Fitting a nanobody to a nuclear transport factor 2 family protein

The chemical problem at this site was to cover aromatic and aliphatic side chains while satisfying the polar groups and exposed backbone among them. Burying a nonpolar surface is generally favorable, but a polar group stripped of water needs a new partner. The target was a nuclear transport factor 2 family protein from the Bacteroidota/Chlorobiota group, or possibly one domain of it.

Target sequence: MQIDNLKIAQQYYEGWETSNKELLNVSPELKFTSPDGNFSGAKDFFDQCWQFSGVKFQNKIFLSGGENVCVKYNFPLPDGTAKPMVEWLTVKEGTITEIQVFYDKN

Starting nanobody: QVQLVESGGGLVQAGGSLRLSCAASRSTIRFLPIGWYRQAPGKQRELVADITVGGITNYADSVKGRFTIARDNAKNTAYLQMNSLKPEDTAVYYCNALTLGPYFSELWGQGTQVTVSS

Predicted structure:
């Protein structure tokens, strides 16, 4: 049976947008890095971030290959603008094991 | 700079109601998690209620069933409706919002006093 890493990634963002943690197939040992902070482990990640659930990721574009899924989107900011971001997801055996976030802090 | 300003505090008799407001300037609260905290004299600041970006609410046990947090994105304001007030609810109430930054940055208002007389 074939695991669809693109679908795993799509469900991850749907989980955020619908506030449904069950759609976030992340490893308990998840490694998350970003320009503004890093989290180690899924518990730390959810404890710090889940309050943002319900956010809408605008204009998502997915590229996938092998264990990797890259997602480009615009993240809405409080000033009414949107920040372009790229996320690099590593998916192993149907589970997201690493997320690297890239955006301009300026 | 984003600023949060609380209003709606005051003196009320036990059993009464107040509605606190948290207004933001130069930004929209639509994309921010919002919380209400309170601090009584000699005590640590404690979470009263919060609401996620998507509208999921959470309440401290001491206020469940009496307090309601809500947001009104059209008015760019968050509210804390406080019913069945008790003297032990007396405190300075603070509005809080989370923004992007190292381990998320917190924005705090200056606070509004709520005093509940017996």
């Amino acid at each position: 049976m074939q695991i669809d890493n693109l679908k795993i990634a799509q469900q991850y963002y749907e989980g955020w947008e619908t506030s449904n943690k069950e759609l976030l197939n992340v490893s308990p040992e998840l490694k998350f890095t970003s320009p503004d902070g890093n989290f180690s482990g899924a518990k730390d990640f959810f404890d710090q971030c889940w309050q943002f659930s319900g956010v809408k990721f605008q204009n998502k574009i997915f590229l996938s290959g092998g264990e990797n899924v890259c997602v480009k989107y615009n993240f809405p900011l409080p000033d009414g603008t949107a920040k372009p971001m790229v996320e690099w997801l590593t998916v192993k055996e149907g589970t997201i094991t690493e997320i690297q976030v890239f955006y301009d802090k300026n | 700079q984003v600023q949060l300003v609380e209003s709606g505090g005051g003196l009320v008799q036990a059993g009464g109601s107040l509605r606190l407001s948290c207004a933001a300037s130069r930004s929209t609260i639509r994309f921010l998690p919002i919380g209400w905290y309170r601090q009584a004299p000699g005590k640590q600041r404690e979470l009263v209620a919060d609401i996620t970006v998507g509208g999921i609410t959470n309440y401290a046990d001491s206020v469940k069933g009496r307090f309601t947090i809500a947001r009104d994105n059209a008015k760019n304001t968050a509210y804390l409706q406080m019913n069945s007030l008790k003297p032990e609810d007396t405190a300075v109430y603070y509005c809080n919002a989370l923004t992007l930054g190292p381990y998320f940055s917190e924005l705090w208002g200056q606070g509004t006093q709520v005093t509940v007389s017996s």

Every structure and every effect on binding was computed, and none was measured. Residues are numbered sequentially along each chain, without an antibody scheme.

In the starting model, the binder's CDR1 lay against target P76 and P78, with binder P33 reaching target Q51 and F52. CDR2 made backbone hydrogen bonds to target Q51 and S53. In CDR3, L98 met target Q51 and F52, L100 met target F75, and F104 sat among target F39, Q48, C49 and F52. Each candidate was made by mutating the baseline, the best binder design up to that point.

1. F31Y left predicted affinity about the same, and the starting design remained the baseline. Either ring in this CDR1 position rested on target P76, and the added hydroxyl found no evident partner. Elsewhere, binder F104 lost its contact with target Q48.

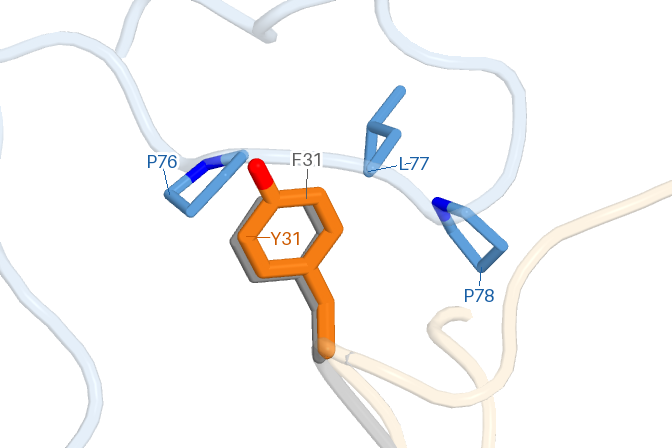
F31Y, with the old side chain in gray, the new one in orange, and target P76, L77 and P78 in blue. Here and below, any dashes link polar atoms that lie close in one sampled model; the description keeps to bonds found in a majority of the models.

2. With S27N, D50R and F104Y, predicted affinity decreased. Binder S27 had rested on target P78, D50 had grazed target Q51, and F104 had occupied the patch around target F39 and F52. The candidate could not be placed reliably, so the effects of the amide, the charge reversal and the ring hydroxyl remained unresolved.

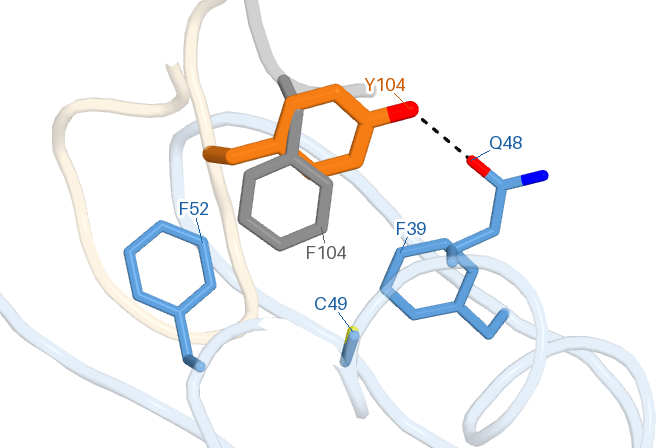
F104Y beside target F39, Q48, C49 and F52.

3. The candidate carrying G54W and F104W was expected to be a much weaker binder. Binder G54 had made a backbone hydrogen bond with target S53, while F104 had lain against target F39, Q48, C49 and F52. No dependable pose emerged. An indole may have been too bulky at either position, or CDR2 may have needed glycine's backbone freedom.

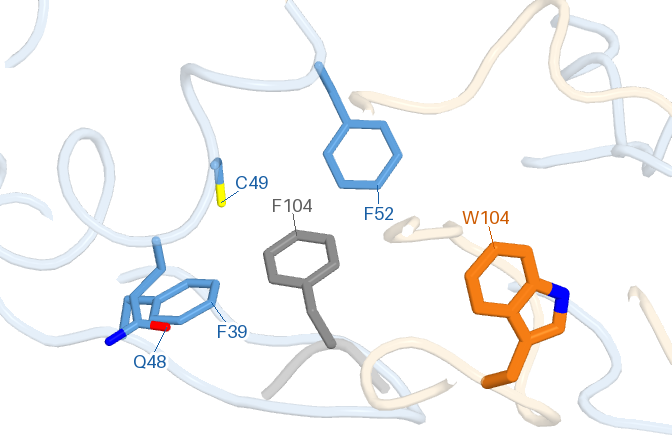
F104W laid onto the earlier design's pose, with target F39, Q48, C49 and F52.

4. I56L made little difference to predicted affinity and was not kept. This CDR2 side chain traded a glancing contact with target S19 for an equally faint one with target W50, as might suit a peripheral position. The backbone hydrogen bond between binder Y103 and target D36 disappeared without apparent cost.

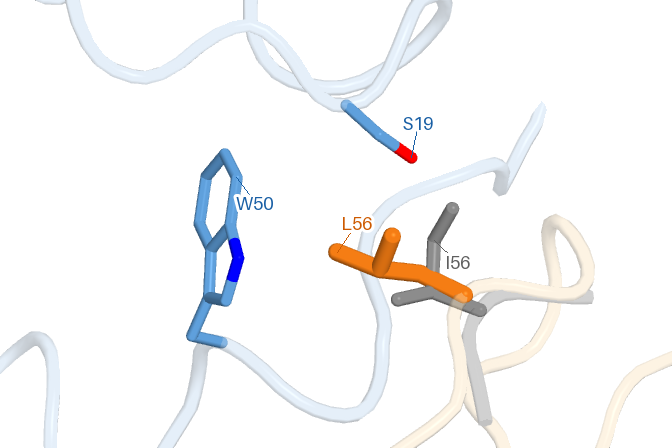
I56L near target S19 and W50.

5. Pairing T52L with L100I decreased predicted affinity. In the baseline, binder T52 had leaned on target Q51, and L100 on target F75. One mutation removed a hydroxyl beside a polar residue and the other moved a branch closer to the backbone, but the modelled complex was too uncertain to show which mattered.

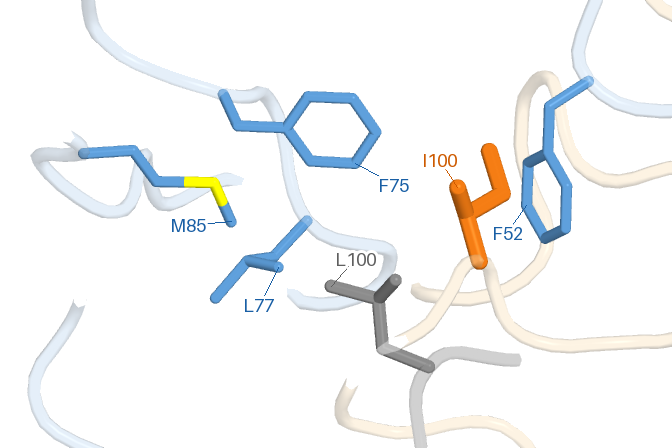
L100I superposed on the earlier design's pose, with target F52, F75, L77 and M85.

6. T52E and P102Q together brought a large decrease in predicted affinity. Binder T52 had contacted target Q51, whereas P102 had only brushed target D36, and the candidate had no trustworthy placement. A poorly solvated carboxylate or a loosened CDR3 could each have contributed.

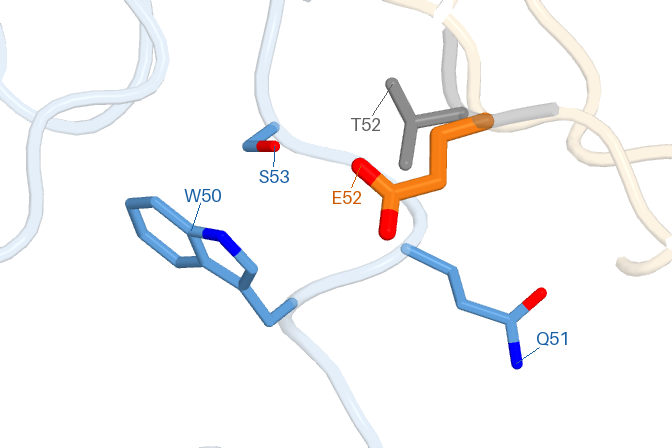
T52E with target W50, Q51 and S53.

7. I29L with L98R was expected to give a weaker binder. Binder I29 had no consistent target contact, while L98 had covered target Q51 and F52. Arginine brought a charge to that surface, but without a reliable pose the contacts could not explain the loss.

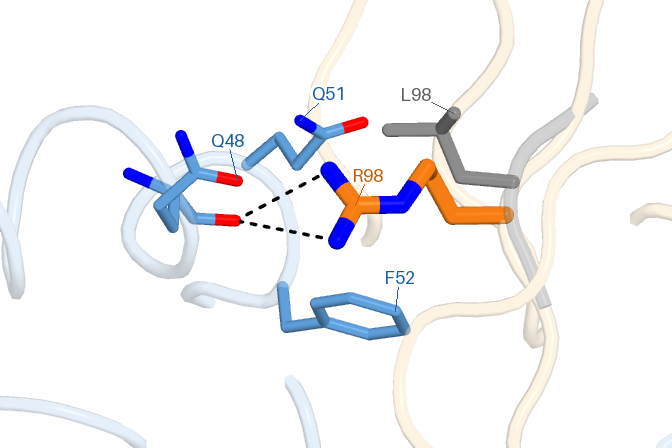
L98R next to target Q48, Q51 and F52.

8. With T52H and G101V, predicted affinity increased, and this candidate became the baseline. Threonine had simply rested on target Q51, whereas histidine lay against target W50 and Q51 and hydrogen-bonded to the W50 backbone and to S53. Binder G101 had hardly reached target D36, but valine engaged target F75, L77, K83, M85 and Y103, a largely nonpolar surface. Binder L100 also gained target F52, while binder Y103 lost its backbone bond to target D36. Both mutations looked chemically useful, though neither was tested alone.

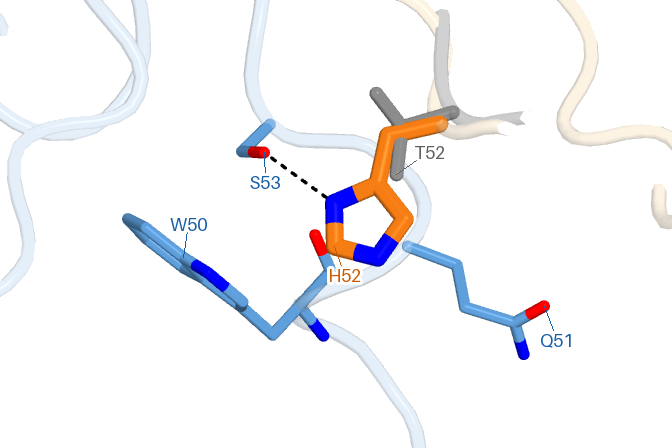
T52H alongside target W50, Q51 and S53.

9. S27T combined with I56S decreased predicted affinity. Binder S27 had been seated on target P78, and I56 by now on target S19; both contacts became marginal. Binder H52 also lost its hydrogen bond to target S53. Looser packing at the rim was a plausible cause.

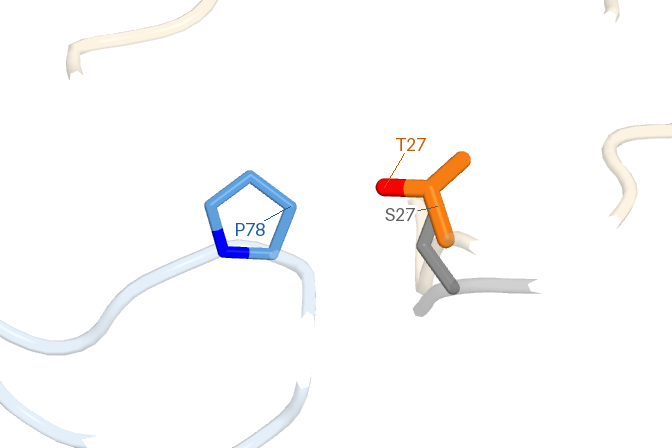
S27T and target P78.

10. The V101I candidate was expected to bind about as well as the baseline, so valine stayed. Isoleucine retained target F75, L77, K83 and M85 but gave up target Y103, which gained a hydrogen bond from the backbone of binder P102. The surface apparently accepted the extra carbon without rewarding it.

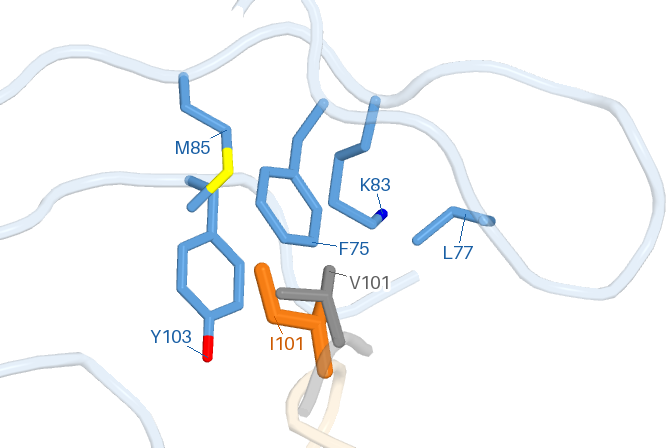
V101I among target F75, L77, K83, M85 and Y103.

11. When L98R was paired with T99G, predicted affinity decreased. Arginine preserved leucine's contact with target F52 and added hydrogen bonds to target Q51 and the Q48 backbone. Binder T99 had skimmed target F52 and P78, glycine skimmed only F52, and binder V53 gained target V55. These contacts did not explain the decrease; the cost of desolvating arginine or ordering a more flexible loop may have outweighed them.

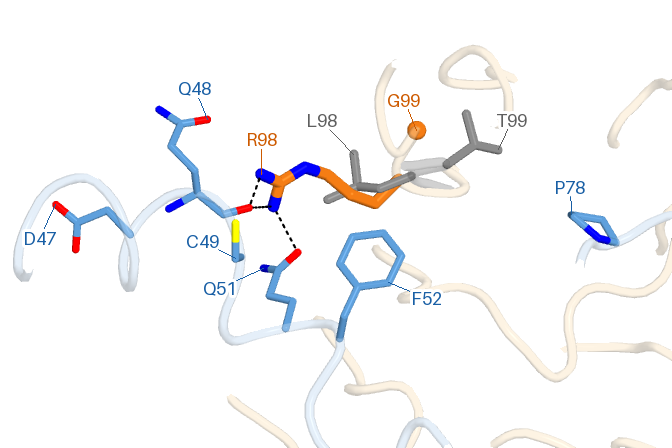
L98R and T99G with target residues including Q48, Q51, F52 and P78.

12. F31W was expected to make a stronger binder and was carried forward. Phenylalanine had reached only target P76, while the indole spanned target V55, K56 and P76. Binder V53 also gained target V55, although H52 lost its hydrogen bond to target S53. This single mutation could take the credit, probably because the broader ring covered surface that neither phenylalanine nor tyrosine had reached.

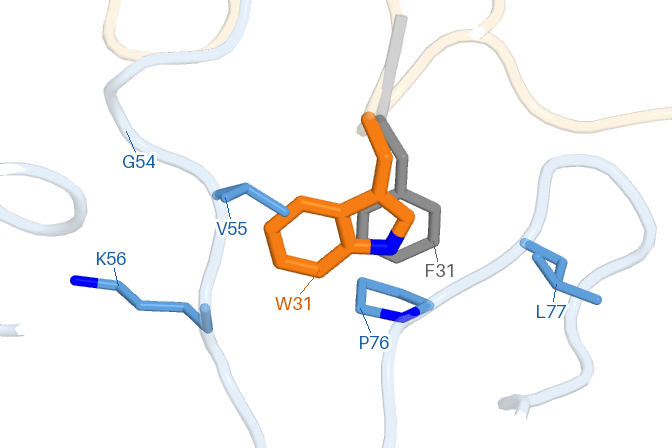
F31W with target G54, V55, K56, P76 and L77.

13. P33G and Y103G sharply decreased predicted affinity. Binder P33 had sat against target Q51 and F52, and binder Y103 against target D36 and K105. No convincing pose remained. The glycines removed side-chain surface and probably loosened both loops, but their shares of the loss were unknown.

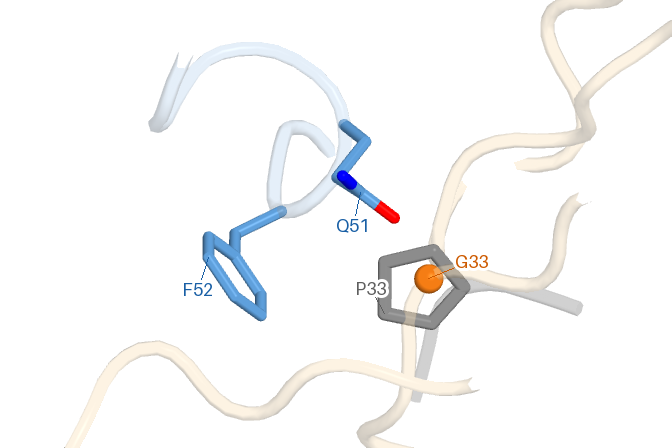
P33G beside target Q51 and F52.

14. T99I and Y103K increased predicted affinity, and both entered the baseline. Isoleucine settled onto target P78, which threonine had only grazed. Lysine kept tyrosine's contact with target D36 but not with target K105, and the backbone of binder F104 gained a hydrogen bond to D36. Better nonpolar packing or a positive charge near the aspartate could have helped, although no salt bridge was seen.

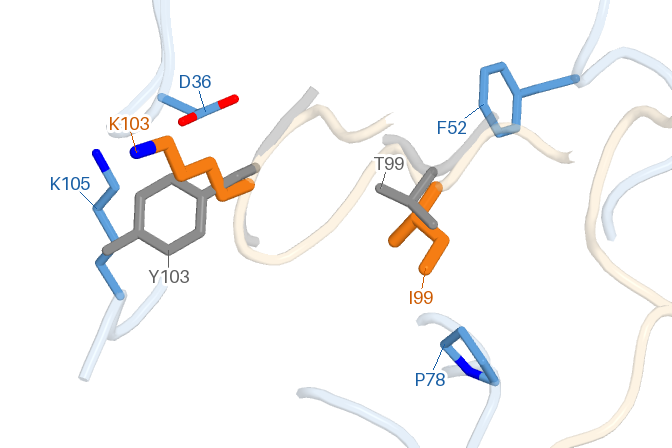
T99I and Y103K with target D36, F52, P78 and K105.

15. L100F on its own was expected to yield a weaker binder. Leucine had contacted target F52, phenylalanine reached both F52 and F75, and binder H52 recovered its hydrogen bond to target S53. The added contacts left the result unexplained, though the ring may have fitted awkwardly in this loop conformation.

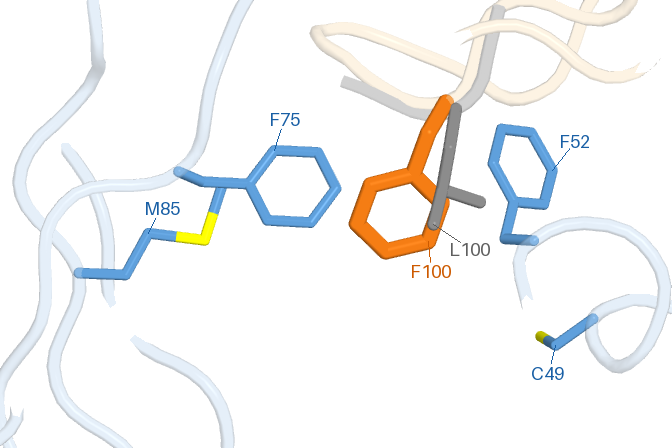
L100F near target C49, F52, F75 and M85.

16. With L98R, L100F and P102F together, predicted affinity increased, giving a new baseline. Binder R98 kept target F52 and hydrogen-bonded to the target Q48 backbone. Position 100 moved from target F52 to target D36, F75, L77, M85 and Y103. Where binder P102 had offered a backbone hydrogen bond to target Y103, F102 nestled among target F32, S34, C49, M85, V101 and Y103. Binder V101 exchanged target L77 and K83 for C49 and F52, and binder I99 left target P78. CDR3 appeared to have repacked, which might explain why L98R and L100F were accommodated here, but the contribution of P102F was not isolated.

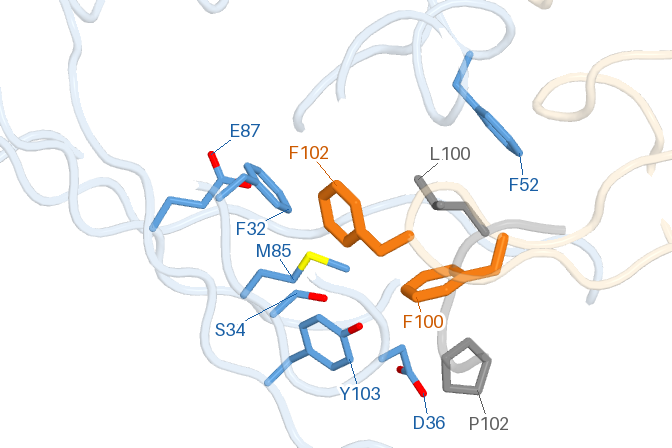
P102F and L100F, with the old binder laid onto the new pose, among target F32, S34, D36, F52, M85, E87 and Y103.

17. After L32V, predicted affinity was essentially unchanged, and leucine was retained. Both side chains met target P78, suggesting that the shorter aliphatic group was enough for this CDR1 contact.

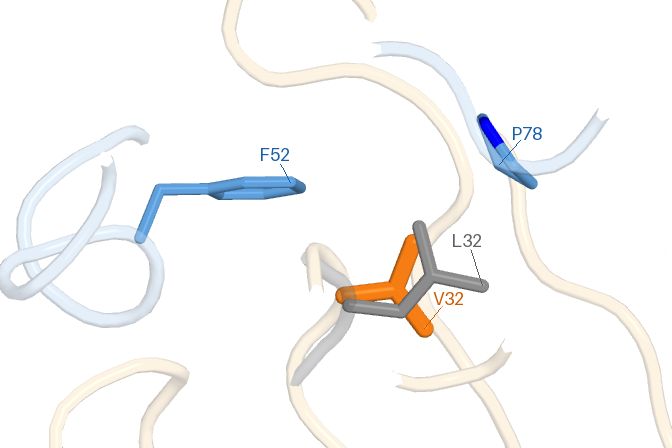
L32V with target F52 and P78.

18. The combination of H52L and G54H was expected to be a far weaker binder. Leucine kept target Q51 but lost histidine's contact with target W50. Binder H54 touched target G54, replacing the backbone hydrogen bond to target S53. Farther away, binder I56 left target S19, R98 lost its bond to target Q48, and F100 traded target D36 for F39, C49 and F52. Disturbing CDR2 seemed to have shifted the wider interface.

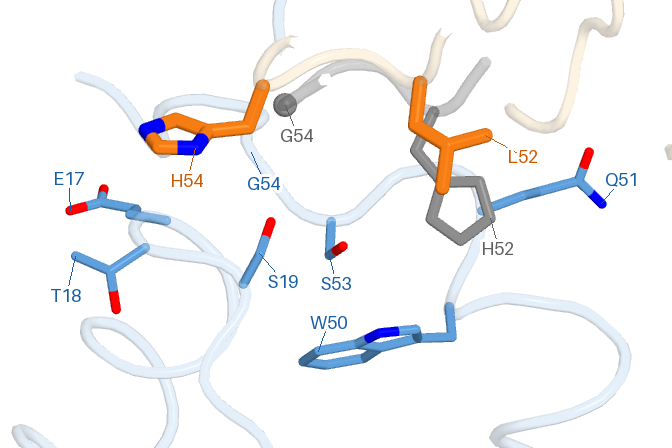
G54H and H52L with target residues including S19, W50, Q51, S53 and G54.

19. For P33M with F102Y, predicted affinity decreased steeply. Binder P33 had rested on target Q51 and F52, and F102 had occupied the mostly nonpolar pocket around target F32 and M85. The new complex could not be modelled with confidence. Losing proline's rigidity or burying an unpaired hydroxyl could each have been responsible.

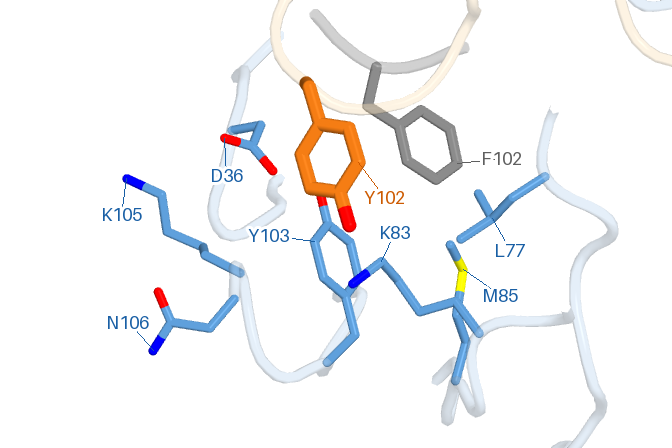
F102Y laid onto the earlier design's pose, with target D36, L77, K83, M85, Y103, K105 and N106.

The best design was candidate 16, which was expected to be a much stronger binder than the start and had a confidently predicted interface. It carried F31W, T52H, L98R, T99I, L100F, G101V, P102F and Y103K.

Final nanobody: QVQLVESGGGLVQAGGSLRLSCAASRSTIRWLPIGWYRQAPGKQRELVADIHVGGITNYADSVKGRFTIARDNAKNTAYLQMNSLKPEDTAVYYCNARIFVFKFSELWGQGTQVTVSS

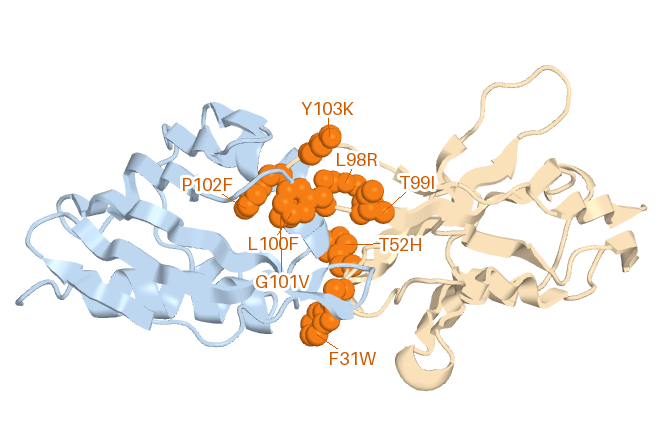
The final complex, with the target in pale blue, the binder in pale orange, and side chains that differ from the start as orange spheres.

Overall, the predictions favored a hydrophobic CDR3 tip, with binder F100, V101 and F102 covering the surface around target F32, C49, F52, F75 and M85. Long basic side chains flanked it, R98 at the target Q48 backbone and K103 beside target D36. R98 and F100 were favored only together with F102, so they could not be treated as independent gains. In CDR1, the clearest preference was a broad aromatic at position 31, spanning target V55, K56 and P76, while leucine or valine served at 32. In CDR2, the favored arrangement put H52 against target W50 and Q51 and preserved the backbone hydrogen bonds from binder V53 and G54.

The predictions argued against replacing binder P33, enlarging G54, placing leucine or glutamate at 52, introducing glycine at 99 or 103, and adding a hydroxyl to F102, although each warning came from combined mutations. What they favored was close nonpolar coverage with the CDR2 backbone pairing intact, and extra contacts alone did not guarantee higher predicted affinity.